Side-chain replacements in a minibinder against a Fis family transcriptional regulator

A phenylalanine in a loop between helices was the most distinctive residue of the site on the target, a bacterial Fis family transcriptional regulator. With an adjacent tyrosine, it lay between leucine-bearing helical surfaces edged with charged residues. All structures and binding effects described here were predicted by computation, and none was measured.

Target sequence: MEQNISVNYPESLASSLKMNSSEFSNEMKNISLVKLYEIGRISSTLASKVLKITRLDFLDLLQKYKVSYFANGLESELENDFANA

Starting binder, 92 residues: SEEIDEEEEYERLLREAEKAMEKFSDAYKKAKKDKKKNIEDLNKAARPLLKVLLKLFPSDEDIIAYVREHLSKINPKAAKLFLKILEKFFRN

The two are predicted to dock like this:
């Protein structure tokens, strides 16, 4: 049986962003799961499942929030590849 | 007929994938010369390739196999890098 976790925000914050409660809740879910993906804690598969969207839609979210598709350490990876070329 | 439209779309996506692989390979070669300037371009080139592969193949394993088969023939080091993107995108 799935148990849920709730996080509370003041309604006035949502109002100041010109969002209703549903819009605000969805935006916080998007931001948090995109960030967890960016820092390598979850996959696109898990993030998409939780958000109830396709992975193609999740790719659009990554673009919306300007998230790099490369993990941390890209510069080290490229330098290793270039040194061995 | 509608069946012809589906086959034409599949062929169009395959051509799009080949172009996206070549653009990703070109961006990889440029990043090799000047990584700071061209890392963002490499990231931008990864998106259309990932997007078209997700449209083409329902299976993550099929996407990985396609990249190993086709991108590696264009540029094996670019393929190795793109496979790391796929591993992050599919698993973690």
């Amino acid at each position: 049986m799935e148990q849920n976790i709730s996080v509370n925000y003041p309604e006035s914050l949502a109002s100041s962003l010109k969002m209703n409660s549903s819009e605000f809740s969805n935006e916080m879910k998007n931001i948090s799961l995109v960030k967890l993906y960016e820092i390598g804690r979850i996959s696109s598969t898990l993030a998409s499942k939780v958000l109830k969207i396709t992975r193609l839609d999740f790719l659009d979210l990554l673009q919306k929030y300007k998230v790099s598709y490369f993990a941390n350490g890209l510069e080290s990876e490229l330098e290793n590849d270039f040194a061995n070329a | 007929s509608e069946e012809i439209d589906e086959e034409e779309e599949y062929e169009r996506l395959l051509r799009e994938a080949e172009k996206a692989m070549e653009k990703f390979s070109d961006a990889y070669k440029k990043a090799k010369k000047d990584k700071k300037k061209n890392i963002e371009d490499l990231n931008k080139a990864a998106r259309p390739l990932l997007k078209v592969l997700l449209k083409l193949f329902p299976s993550d394993e099929d996407i990985i196999a396609y990249v190993r088969e086709h991108l590696s023939k264009i540029n094996p080091k670019a393929a190795k890098l793109f496979l790391k993107i796929l591993e992050k995108f599919f698993r973690n």

The binder initially met this loop pair, Tyr69 and Phe70, with its second and fourth helices. Its first helix reached target Phe82, and its third formed a salt bridge with target Arg55. Each step altered the working design, the best obtained up to that point, and was compared with it.

Step 1. Replacing binder Ile39 to Tyr, Asn43 to Val, Lys88 to Tyr and Arg91 to Asn was predicted to weaken binding. Tyr39 extended to target Glu79 and Phe82, but Val43 gave up the hydrogen bond to target Ser68, and Tyr88 left target Tyr37 for Ala71. Position 91 stayed peripheral. Binder Leu42 and Leu81 also lost target Phe70, though no single replacement could be blamed.

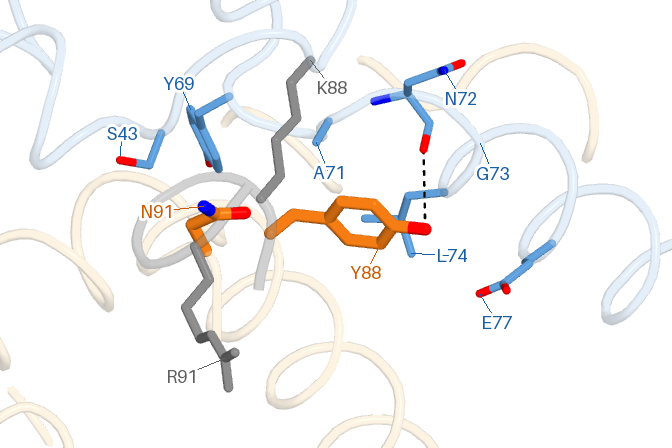
Lys88 to Tyr and Arg91 to Asn near target Ser43, Ala71 and Asn72, with old side chains gray, new ones orange and target residues blue. Dashes in these pictures mark polar contacts in a single prediction; the discussion ignores those that don't recur across predictions.

Step 2. With binder Phe89 to Trp, in the fourth helix, predicted binding was essentially unchanged. The larger ring kept target Tyr37, Ser44, Arg55 and Leu62, reached Phe58 and Leu59, and added a hydrogen bond to Ser44. The wider contact brought no evident benefit, and Phe89 stayed.

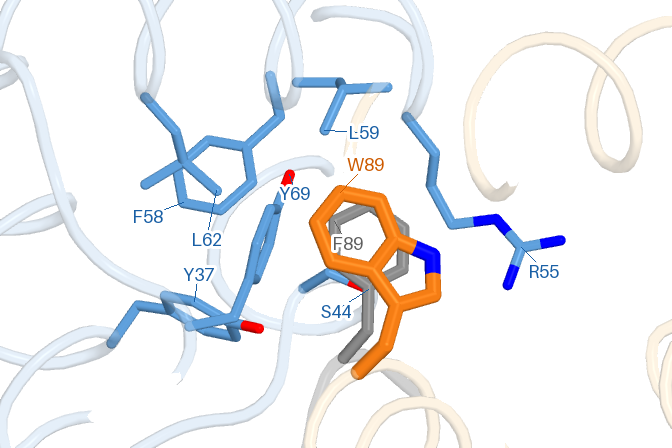
Phe89 to Trp among target Tyr37, Ser44, Phe58 and Leu62.

Step 3. Binder Arg47 to His, in the second helix, came out ahead in the prediction. Histidine surrendered the salt bridge to target Asp60 but kept a hydrogen bond to Gln63, added one to Tyr69 and lay against Leu59. Binder Lys51 took over the pairing with target Asp60. A compact polar ring probably suited this partly hydrophobic spot, and His47 entered the working design.

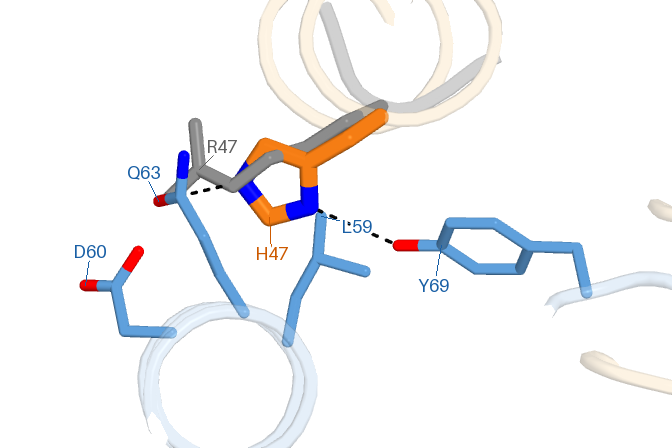
Arg47 to His beside target Leu59, Asp60, Gln63 and Tyr69.

Step 4. Together, binder Asn43 to Arg, Lys51 to Val, Lys88 to Ser and Arg91 to Tyr gave a predicted loss. Arg43 lacked the hydrogen bonds that asparagine had made to the backbone of target Val67 and Tyr69, and Val51 could not pair with target Asp60. Ser88 gained hydrogen bonds, while Tyr91 lost one to target Gly40. The forfeited polar contacts may have mattered, but their effects could not be separated.

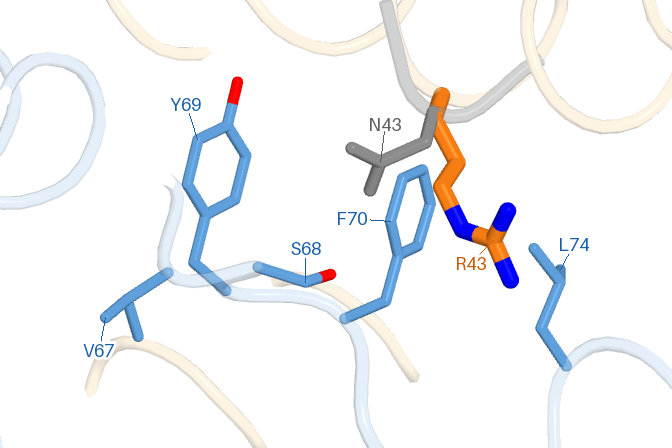
Asn43 to Arg along target Val67, Ser68, Tyr69 and Phe70.

Step 5. Binder Lys35 to Ala, in the second helix, fell far behind in the prediction. Lysine had formed salt bridges with target Glu75 and Glu79 and rested against Phe82. The variant could not be placed reliably on the target, so its contacts were unknown. A methyl group was presumably too short to engage this helix.

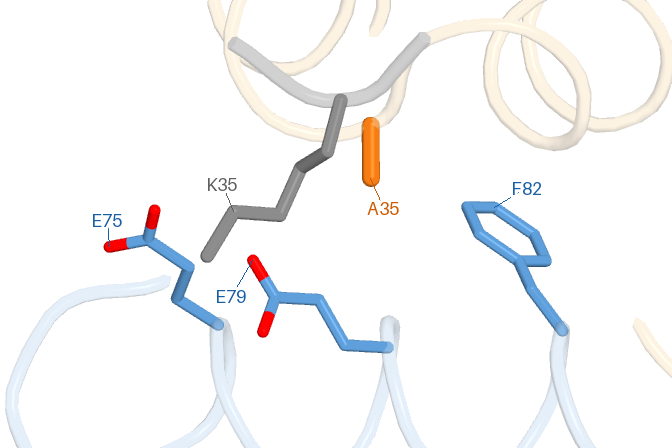
Lys35 to Ala, shown with target Glu75, Glu79 and Phe82.

Step 6. Binder Ile85 to Val, in the fourth helix, made no appreciable difference to predicted binding. Valine still touched target Tyr69 and Phe70, and binder Phe24 also met Phe70. The aromatic pair apparently tolerated a slightly smaller hydrophobic partner, but Ile85 was retained.

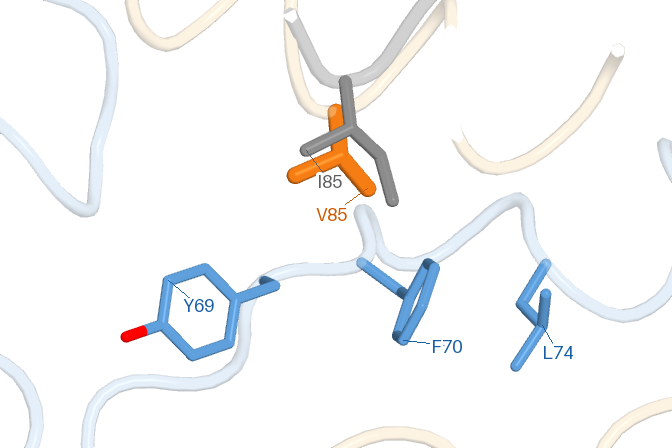
Ile85 to Val facing target Tyr69 and Phe70.

Step 7. For binder Ile85 to Ser, predicted binding was reduced. Serine bordered the same target rings, while binder Asn43 lost its hydrogen bond to the target Val67 backbone. Set beside valine, this suggested that the position needed nonpolar surface, since a small hydroxyl side chain covers aromatic rings poorly.

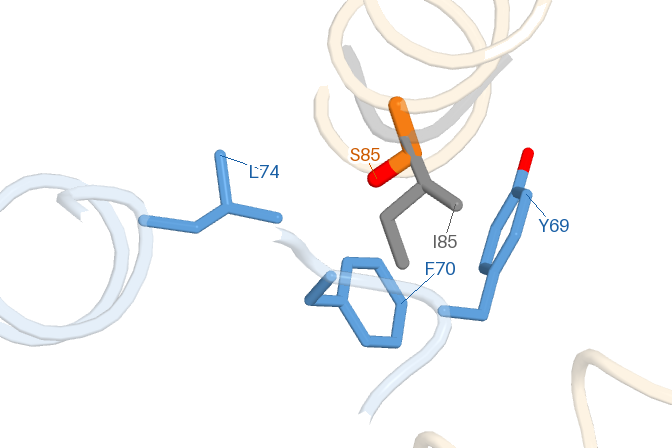
Ile85 to Ser facing target Tyr69 and Phe70.

Step 8. The variant with binder Phe90 to Tyr, at the end of the fourth helix, was predicted to bind worse. Either ring lay against target Arg55, and the added hydroxyl found no hydrogen-bonding partner on the target. Binder Phe89 even regained a backbone hydrogen bond to target Ser44, so the contacts did not explain the loss.

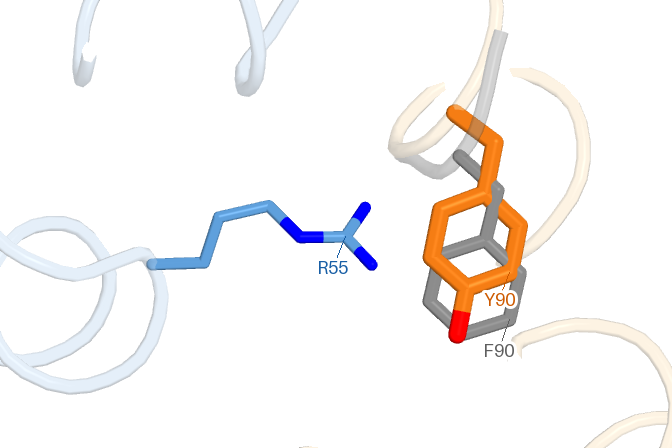
Phe90 to Tyr next to target Arg55.

Step 9. Binder Lys32 to His, in the first helix, left predicted binding about level. Both side chains touched target Phe82 and Ala85, and neither formed a salt bridge with the target. The positive charge therefore seemed dispensable at this edge, although Lys32 remained in the working design.

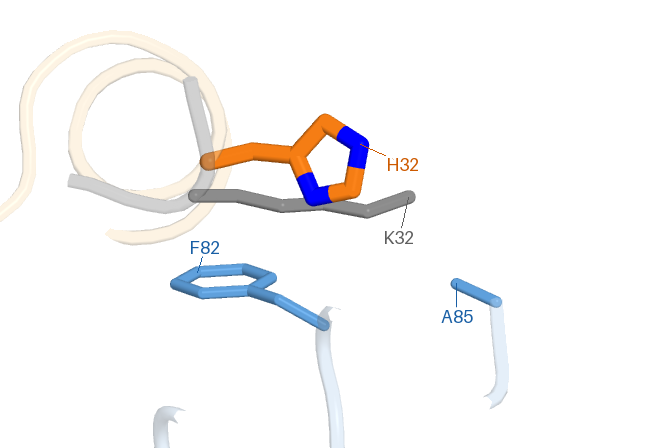
Lys32 to His beside target Phe82 and Ala85.

Step 10. A predicted loss followed binder Leu50 to Trp, in the second helix. Tryptophan kept target Leu59 and reached Tyr69, but binder Lys51 and Phe89 both lost touch with Leu59. The bulky indole may have crowded its neighbours away from a surface that leucine had allowed them to share.

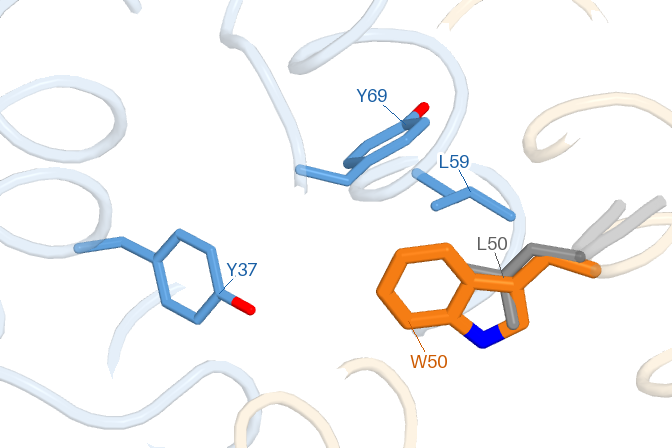
Leu50 to Trp near target Tyr37, Leu59 and Tyr69.

Step 11. Binder Lys35 to Met, Leu54 to Trp, Lys80 to Asn and Lys88 to Phe were jointly predicted to weaken binding severely. No dependable arrangement of the complex emerged. Lys35 had bridged target Glu75 and Glu79 and Leu54 had covered target Leu56, whereas the other two lysines had only grazed the target. The first two positions were thus plausible causes, but neither was isolated.

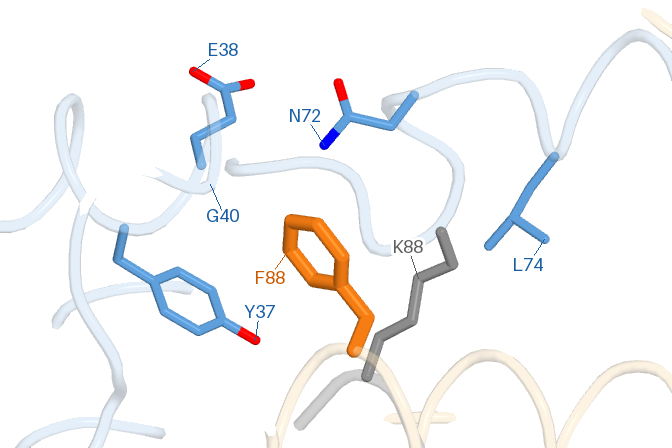
Lys88 to Phe, shown with target Tyr37, Asn72 and Leu74.

Step 12. Binder Lys35 to Phe was predicted to strengthen binding. The salt bridges to target Glu75 and Glu79 disappeared, but the ring lay along both glutamates, kept Phe82 and reached Leu78. Given the alanine result, the position appeared to need a side chain that covered this helix face, with charge being optional. Phe35 was carried forward.

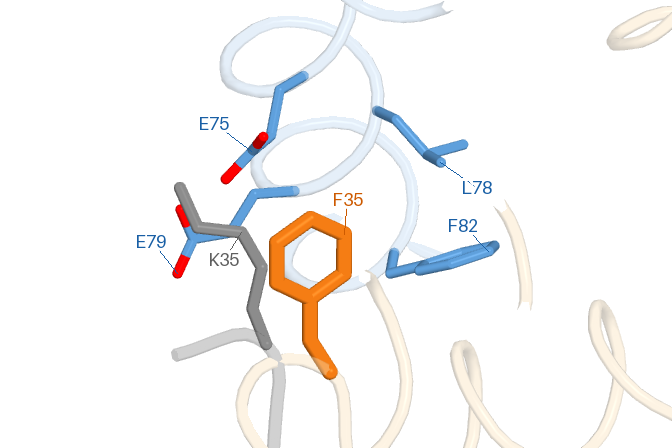
Lys35 to Phe against target Glu75, Leu78, Glu79 and Phe82.

Step 13. Binder Phe89 to Trp, applied to the updated working design, came out behind in the prediction. Tryptophan added target Arg55 and Phe58 but lost the backbone-to-backbone hydrogen bond with Ser44. Binder Leu50 also parted from target Tyr69, and binder Lys88 lost its hydrogen bond to target Ala71. The cost of the large ring seemed to depend on its surroundings.

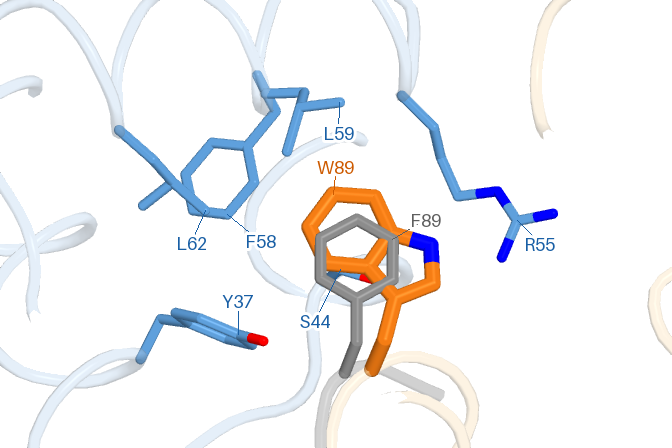
Phe89 to Trp among target Tyr37, Ser44, Arg55 and Phe58.

Step 14. Binder Ala46 to Thr, in the second helix, produced a large predicted loss. Threonine touched target Tyr69, as alanine had, but binder Leu50 lost that ring and binder Asn43 lost its hydrogen bond to target Ser68. There was probably too little room beside the loop for a branched, polar side chain.

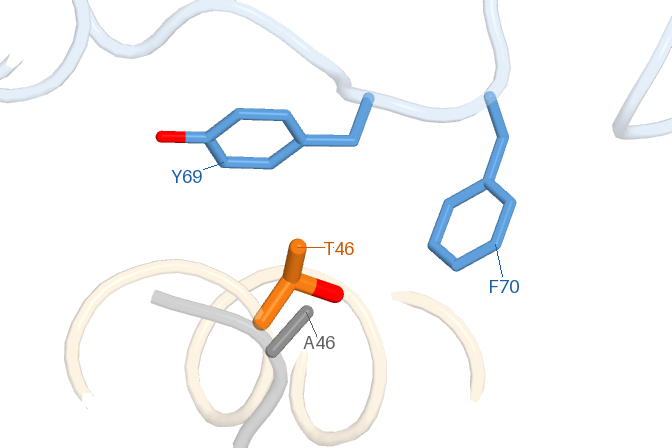
Ala46 to Thr beside target Tyr69 and Phe70.

Step 15. With binder Asn43 to Gln, Ile85 to Met, Lys88 to Arg and Phe89 to Leu, predicted binding was improved. Gln43 kept the hydrogen bond to the target Tyr69 backbone, and Met85 maintained hydrophobic contact with target Tyr69 and Phe70. Arg88 added a salt bridge to target Glu77, while the smaller Leu89 released target Leu62 but held Tyr37, Ser44 and Leu59. All four joined the working design, and the credit belonged to the set.

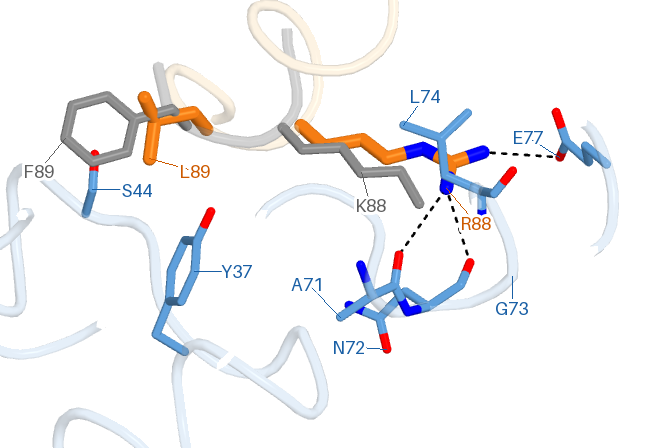
Phe89 to Leu and Lys88 to Arg near target Tyr37, Ser44, Asn72, Leu74 and Glu77.

Step 16. The design with binder Leu89 to Trp was predicted to bind far worse. The indole spread to target Arg55, Phe58 and Leu62, but binder Arg88 lost target Leu74 and Glu77, and binder Gln43 lost its hydrogen bond to target Tyr69. Tryptophan had touched more of the target in each background without ever helping, perhaps because accommodating it could displace neighbouring contacts.

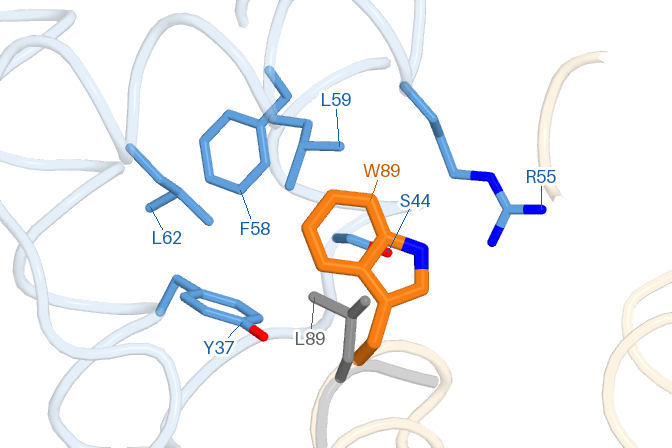
Leu89 to Trp among target Tyr37, Arg55, Phe58 and Leu62.

Step 17. Predicted binding dropped sharply with binder Leu42 to Ala, Lys51 to Arg, Asp60 to Ser and Lys84 to Arg. The complex could not be modelled with any certainty. The original residues had covered target Phe70 and formed salt bridges with target Asp60, Arg55 and Glu77, respectively. Both arginines preserved charge, so shortening Leu42 or neutralising binder Asp60 seemed likelier causes, though neither was tested alone.

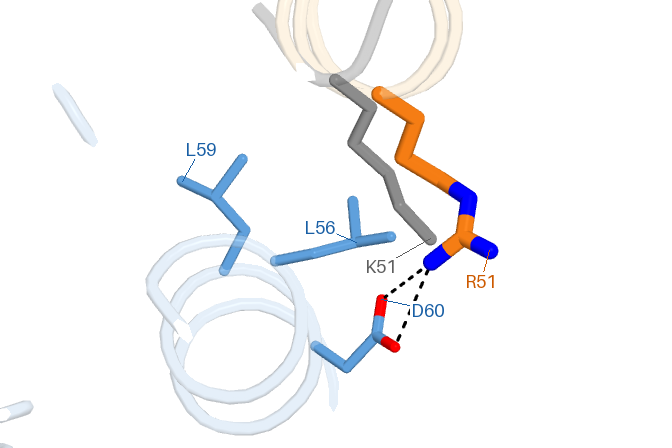
Lys51 to Arg, shown with target Leu56, Leu59 and Asp60.

Step 18. Binder Ala46 to Thr, now alongside Gln43 and Met85, again came out far behind in the prediction. Alanine had only skimmed target Tyr69, whereas threonine met both Tyr69 and Phe70, and binder Ile39 and Gln43 lost Phe70. The repeated result supported the inference that this position had to stay small for its neighbours to settle against the loop.

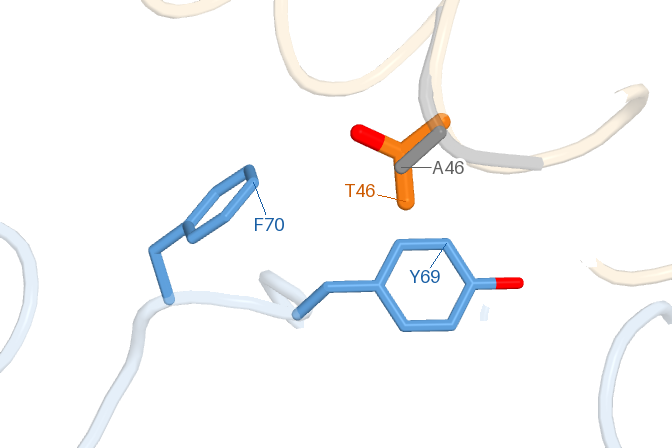
Ala46 to Thr facing target Tyr69 and Phe70.

Step 19. Binder Arg91 to Gly, in the terminal loop, was about neutral in the prediction. Both residues made only glancing contact with target Ser43, although binder Leu89 gained a backbone hydrogen bond to target Ser44. The side chain appeared to contribute little, and the replacement was not adopted.

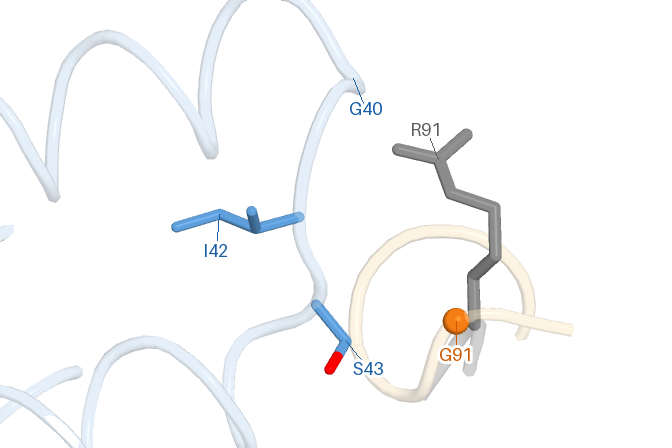
Arg91 to Gly near target Gly40, Ile42 and Ser43.

The best design overall was that of step 15, which carried Phe35, Gln43, His47, Met85, Arg88 and Leu89. It was predicted to bind far better than the starting design, and its interface was modelled with confidence.

Final binder: SEEIDEEEEYERLLREAEKAMEKFSDAYKKAKKDFKKNIEDLQKAAHPLLKVLLKLFPSDEDIIAYVREHLSKINPKAAKLFLKMLERLFRN

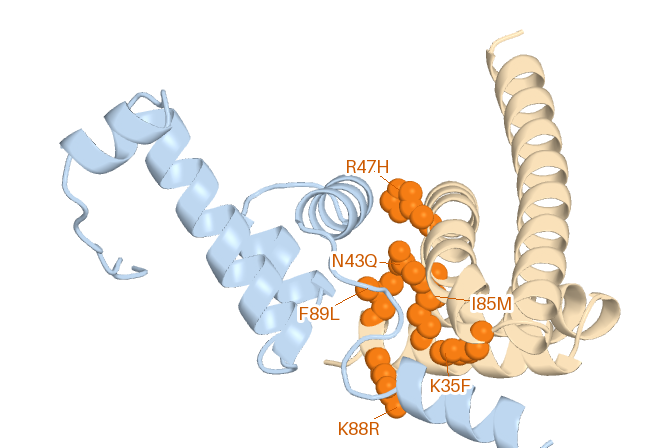
The final complex, with the target pale blue, the binder pale orange and side chains that differ from the start as orange spheres.

The predictions favoured a binder that enclosed target Tyr69 and Phe70 in hydrophobic side chains, supplied by binder positions 24, 39, 42, 50, 81 and 85, with a small alanine at 46 and an amide at 43 bonding to the loop backbone. On one flank they favoured phenylalanine at 35, across target Leu78 and Phe82. On the other they favoured histidine at 47, between target Leu59, Asp60 and Tyr69, and leucine or phenylalanine at 89. The best model also paired binder Lys51 with target Asp60, binder Asp60 with target Arg55, and binder Lys84 and Arg88 with target Glu77, although these salt bridges were never tested singly.

The predictions weighed against alanine at binder position 35, threonine at 46, tryptophan at 50 or 89, serine at 85 and tyrosine at 90, while positions 32 and 91 appeared more tolerant. Around the target's aromatic loop, a side chain that fitted among its neighbours generally fared better in the models than one that merely touched more of the target.